Scientist: Our target is a HicB family antitoxin from a Moraxella type II toxin-antitoxin system, possibly just one domain: MTNTMTINDHEAIITFDSEIGLFYGEFIGLNGSAGFYGDSTDDLYEQGALSLHRFLEVCSEQGINPYQS

The starting binder is a nanobody, numbered sequentially along its chain: QVQLQESGGGLVQAGGSLTLSCAVSGLTFSDATMGWFRQAPGKEREFVAAIMSISDRPYYTDSVKGRFTISRDNAKNTVFLQMNSLKPEDTAVYYCAALAGEYGLKITKPSPYDYWGQGTQVTVSS

Predicted complex (target, then binder):
Amino acid sequence: MTNTMTINDHEAIITFDSEIGLFYGEFIGLNGSAGFYGDSTDDLYEQGALSLHRFLEVCSEQGINPYQS
Amino acid sequence: QVQLQESGGGLVQAGGSLTLSCAVSGLTFSDATMGWFRQAPGKEREFVAAIMSISDRPYYTDSVKGRFTISRDNAKNTVFLQMNSLKPEDTAVYYCAALAGEYGLKITKPSPYDYWGQGTQVTVSS
Repeated sequence: MTNTMTINDHEAIITFDSEIGLFYGEFIGLNGSAGFYGDSTDDLYEQGALSLHRFLEVCSEQGINPYQS
Repeated sequence: QVQLQESGGGLVQAGGSLTLSCAVSGLTFSDATMGWFRQAPGKEREFVAAIMSISDRPYYTDSVKGRFTISRDNAKNTVFLQMNSLKPEDTAVYYCAALAGEYGLKITKPSPYDYWGQGTQVTVSS
């Protein structure tokens, strides 16, 4: 069973990580990986936004299209 | 060359404390997610703790929450694991690991981590 969230117009798949008792999110449709952890919907939004922002920053710094390889 | 070197392991009585250190060179330390894993004989390497580069937010496996604290010192390129209230089941080789590539992979699994230390033995006697 797969749950999804939309964070800053980007979709992420949410699963439970039993090793640490938190939800794990990973954005889809990106040219690379951007994941995050949270203990609530609000926490997931905050952490996901930070992860997405950092991913886009790295792509910009390296001249990489974040949505196409 | 990226190098990770653990120190601070040893023999300690149950209820005691140890501080593990991992000195890191050859990468941009402030951008890396740092993790600690451990492996007891005959068992798989298991997640202990990690500190993510984005937020400096620490994460712990349930069995160590409240007893272990992960921290980092970017000026020294060093990650620490403060281990308190040690139990015999904490006995293992402890490995430092770094995820320096693309950010946001699952931090609780060994496979995303690019670089590993040689390990330091922690033995907790009853």

How does it sit?

Colleague: Every structure and binding effect here is a computer prediction, with nothing measured. The binder's CDR3 lies along the target's strands, hydrogen-bonding to Y24, G35 and Y37. Its CDR1 and CDR2 reach a target helix, forming salt bridges with R54 and D43, while its framework meets target E19 and I20.

Scientist: Is a CDR3 mutant with E to H at position 102, G to L at 104 and T to I at 108 worth keeping?

Colleague: No, predicted binding declines. Originally, binder G104 bonds with target Y24 and G35, T108 bonds with target D17, and E102 has no stable partner. The mutant cannot be placed reliably, and no single swap can be blamed.

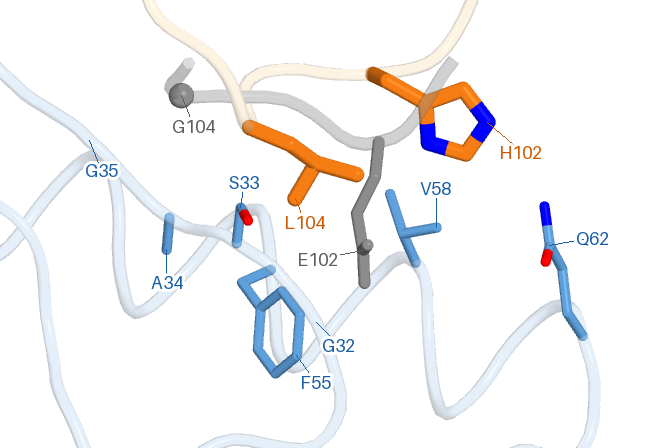
G to L at 104 and E to H at 102 near target A34, G35 and F55, with old side chains gray, new ones orange and target residues blue. These views use one predicted model apiece and draw its polar contacts as dashes; the description keeps to bonds found in a majority of the models.

Scientist: Does Y to R at position 59, in CDR2, make a stronger or weaker binder?

Colleague: Much weaker, as modelled. The tyrosine rests against target I20, L22 and Y37, whereas the arginine mutant has no dependable pose. A charge probably suits that greasy patch poorly.

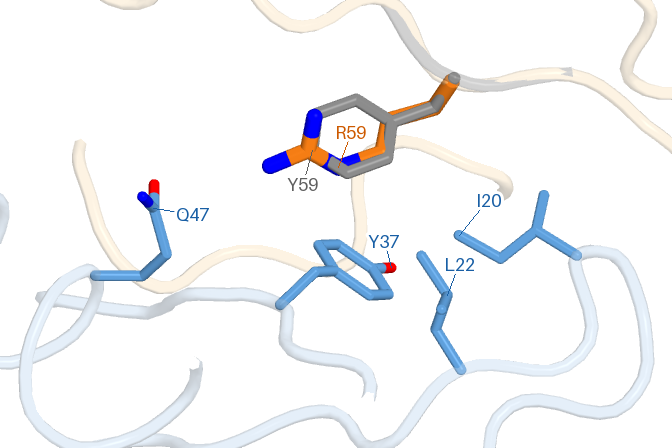
Y to R at 59, overlaid on the earlier pose, with target I20, L22 and Y37.

Scientist: Which way does affinity move with L to Q at position 99, E to A at 102 and P to A at 110, all in CDR3?

Colleague: Sharply upward in the prediction, making this the running best. None of the three touches the target consistently, before or after. Binder L105 gains contact with target E26, while T61, K65 and G104 each lose a hydrogen bond. The loop may settle differently, but the contacts don't explain the gain.

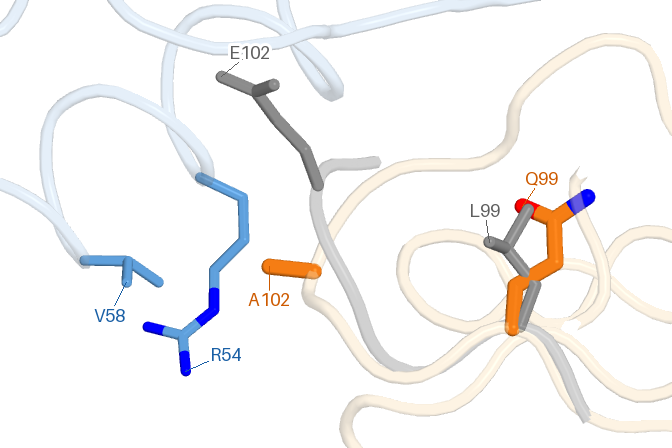
E to A at 102 and L to Q at 99, with the old binder overlaid on the new pose, near target R54 and V58.

Scientist: Does L to I at position 105, in CDR3, outperform the running best?

Colleague: It is predicted to, and we carry it forward. Isoleucine keeps leucine's contacts with target E26 and S33 and adds A34, while binder Y103 reaches target V58. Branching nearer the backbone may fit this strand surface better.

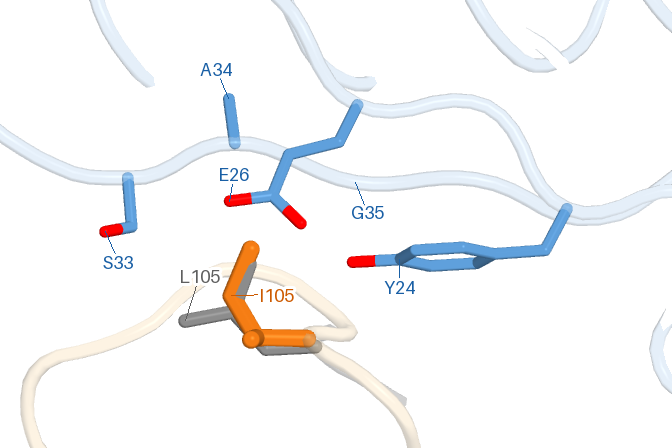
L to I at 105 beside target E26, S33 and A34.

Scientist: Would we keep A to G at position 102, Y to H at 103 and I to M at 107?

Colleague: No, computed binding falls. In CDR3, Y103 touches target A34, R54, F55 and V58 and bonds with G35; histidine retains only F55. G102 just grazes target R54, M107 preserves the hold on target Y37, and binder I105 loses E26. The swaps' effects can't be separated.

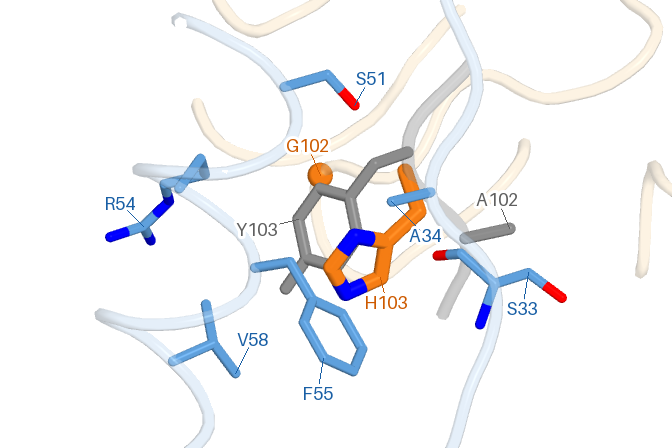
Y to H at 103 and A to G at 102 near target A34, R54 and F55.

Scientist: Take D to S at position 31, R to H at 57 and I to F at 105, one per CDR. Stronger or weaker?

Colleague: The prediction is far weaker. Binder S31 offers target R54 a hydrogen bond instead of a salt bridge, H57 loses the bridge to target D43, and F105 misses target A34. New contacts form through binder M52 and Y103, but plausibly can't replace both charge pairs.

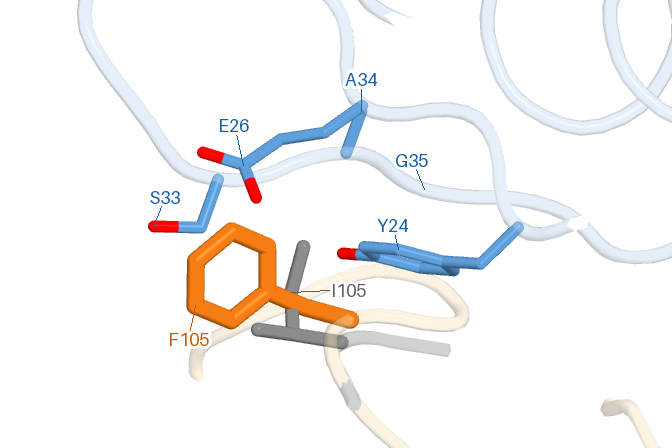
I to F at 105 beside target E26, S33 and A34.

Scientist: Where does affinity go with K to F at position 106, in CDR3?

Colleague: Steeply down, by the prediction. Both residues lie against target Y24 and bond to it through their backbone, so contacts don't explain this. Lysine's charge may matter near the acidic target E26.

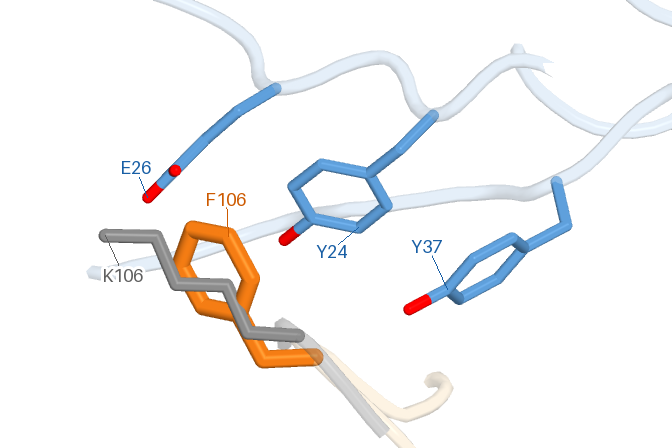
K to F at 106 with target Y24, E26 and Y37.

Scientist: Does A to R at position 102 beat the running best?

Colleague: No, they are predicted to be on par, so alanine stays. Arginine reaches target S33 where alanine has no regular partner. Binder M52 gains target Y37 and Y103 bonds with S33, but I54 loses target S51 and Y103 loses V58. These changes may cancel.

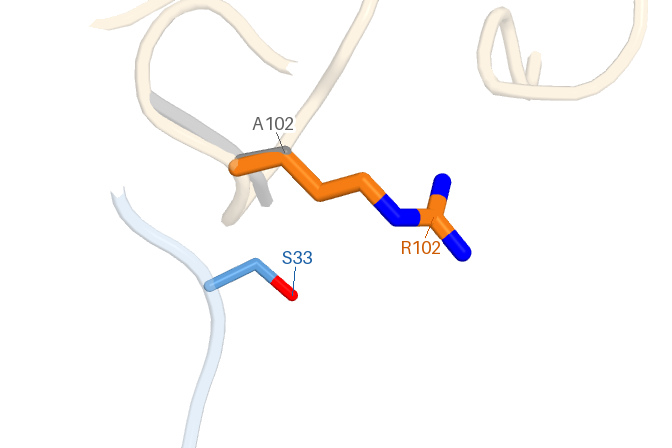
A to R at 102 beside target S33.

Scientist: Is T to W at position 108, in CDR3, worth adopting?

Colleague: No, expected binding drops heavily. Threonine hydrogen-bonds to target D17 and nestles against E19 and I20. With tryptophan, the binder's placement becomes uncertain; the ring lacks that hydroxyl and is probably too large.

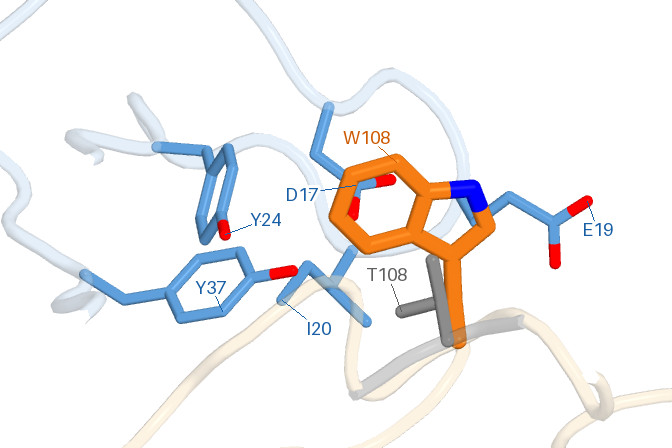
T to W at 108, overlaid on the earlier pose, with target D17, E19 and I20.

Scientist: Is the mutant with M to T at position 52, Y to F at 103 and I to R at 105 stronger or weaker?

Colleague: Neither; modelled binding is equivalent, and the running best stands. In CDR2, T52 loses methionine's faint touch on target G35. F103 keeps only target F55 and V58, and R105 only S33. New hydrogen bonds, from binder S55 to target Q47 and binder G104 to target G35, may compensate.

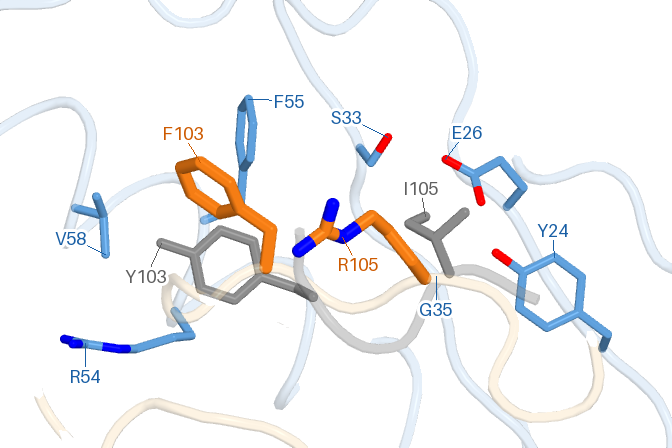
Y to F at 103 and I to R at 105 with target S33, F55 and V58.

Scientist: How does affinity shift with R to Y at position 57, K to F at 106 and T to M at 108?

Colleague: Far downward, computationally. The original residues engage target D43, Y24 and D17 respectively, and the mutant has no trustworthy pose. The swap at 106 is costly alone, so the others' share is unclear.

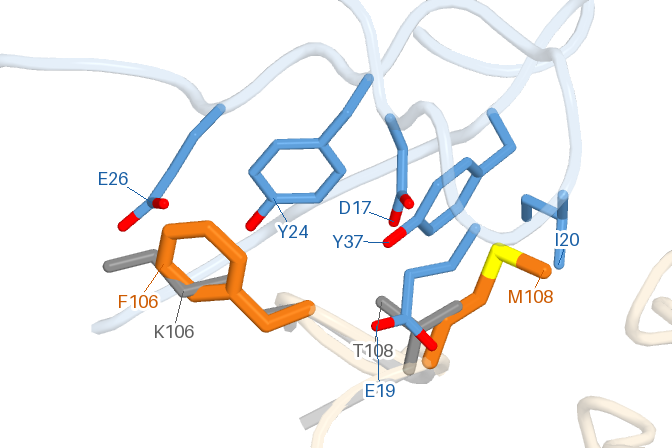
K to F at 106 and T to M at 108, overlaid on the earlier pose, with target D17, I20 and Y24.

Scientist: Does G to V at position 104 outperform the running best?

Colleague: No, it is predicted to underperform. Glycine only skims the target's strands here. Valine packs and bonds with target G35, but neighboring binder Y103 loses its own G35 bond and its contacts with A34 and V58. The added bulk seems to displace the loop.

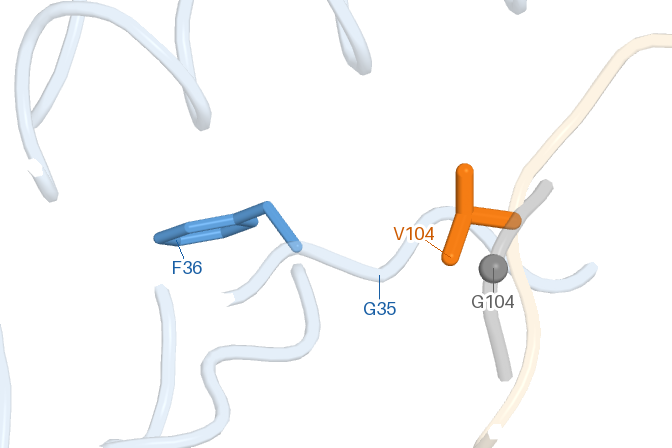
G to V at 104 beside target G35 and F36.

Scientist: Would Y to L at position 59 be worth keeping?

Colleague: No, modelled binding weakens. Leucine still meets target I20 and Y37 but misses L22, and other contacts shuffle. Being hydrophobic seems insufficient; this patch probably needs the ring's reach.

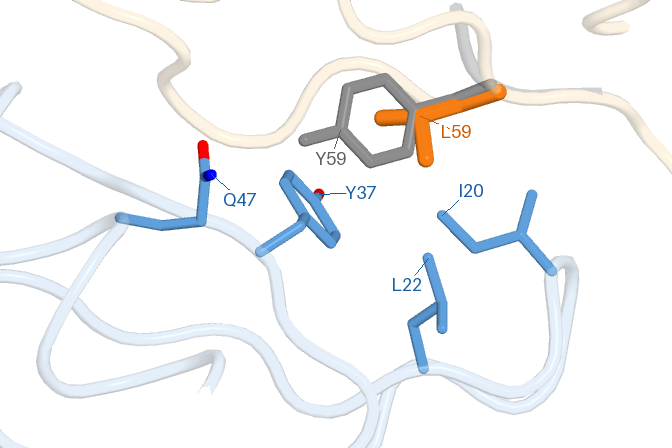
Y to L at 59 with target I20, L22 and Y37.

Scientist: And D to M at position 31, in CDR1: stronger or weaker?

Colleague: Weaker, according to the prediction. Methionine leans on target R54 but cannot replace aspartate's salt bridge, and binder I54 loses target L50 and S51. The charge pair may steady the binder against this helix.

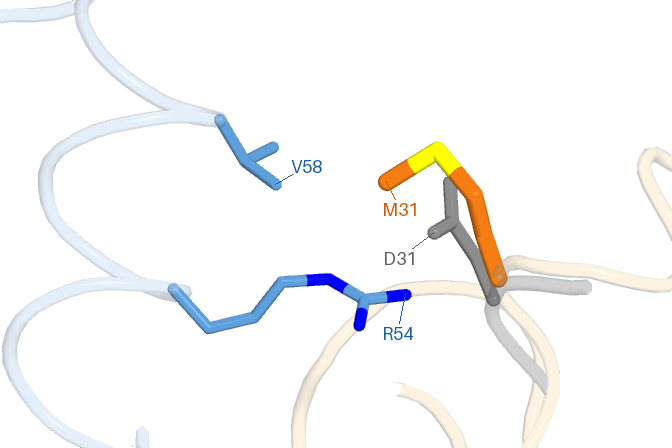
D to M at 31 near target R54 and V58.

Scientist: Which direction does affinity take with Y to A at position 103?

Colleague: Upward, as computed, giving a new running best. Alanine keeps only target A34 among the tyrosine's partners. However, binder A102 now reaches target V58, G104 takes over the backbone bond to G35, and M52 meets target Y37. Removing the ring may let its neighbors sit closer.

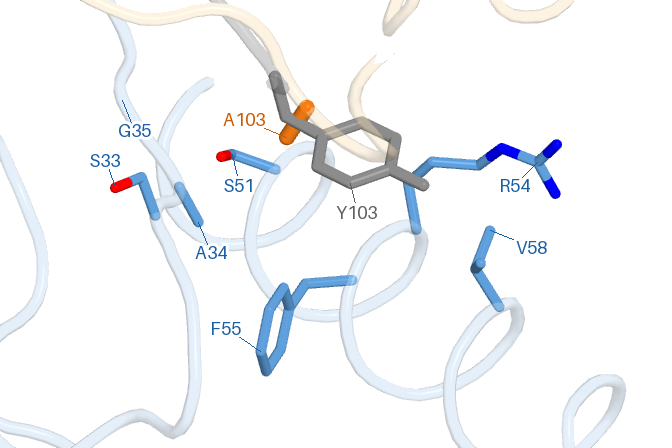
Y to A at 103 with target A34, G35, F55 and V58.

Scientist: Does G to N at position 104 improve on that?

Colleague: No, it is predicted to fall far short. Asparagine loses glycine's backbone bond with target G35 and merely brushes the strands, while binder A103 loses target A34. As with valine, a side chain seems to disturb the fit.

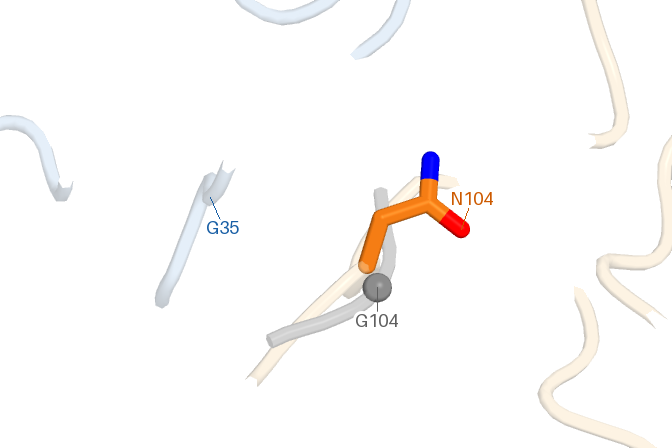
G to N at 104 beside target G35.

Scientist: So which design is best overall?

Colleague: The one carrying Q99, A102, A103, I105 and A110, predicted to bind far better than the start, with a confidently modelled interface: QVQLQESGGGLVQAGGSLTLSCAVSGLTFSDATMGWFRQAPGKEREFVAAIMSISDRPYYTDSVKGRFTISRDNAKNTVFLQMNSLKPEDTAVYYCAAQAGAAGIKITKASPYDYWGQGTQVTVSS

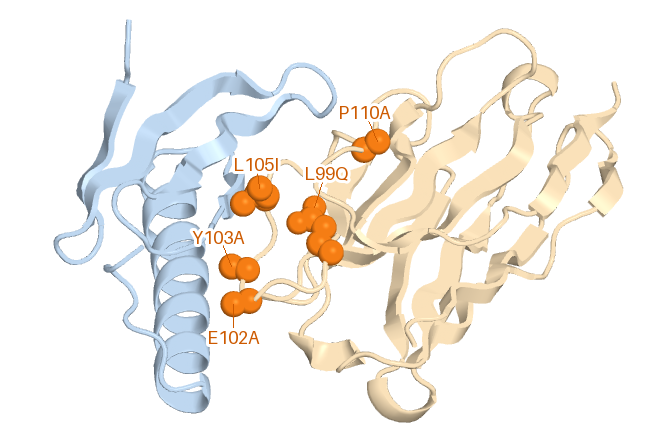
The final complex, target pale blue and binder pale orange, with side chains changed from the start as orange spheres.

Scientist: What does this target want from a binder?

Colleague: The predictions favor a CDR3 whose backbone bonds to target G35, Y24 and Y37 through binder G104, K106 and I107. They favor alanine at 103, glycine at 104, isoleucine at 105, lysine at 106 and a small hydroxyl-bearing threonine at 108 for target D17. Position 102 is more tolerant.

Elsewhere, they favor the binder's aromatic Y59 on target I20, L22 and Y37, and an acidic D31 facing target R54. Binder R57 pairs with target D43, though it is never swapped alone. The swaps to avoid, on these predictions, add a side chain at 104, put a large ring at 106 or 108, remove the ring at 59 or neutralize 31.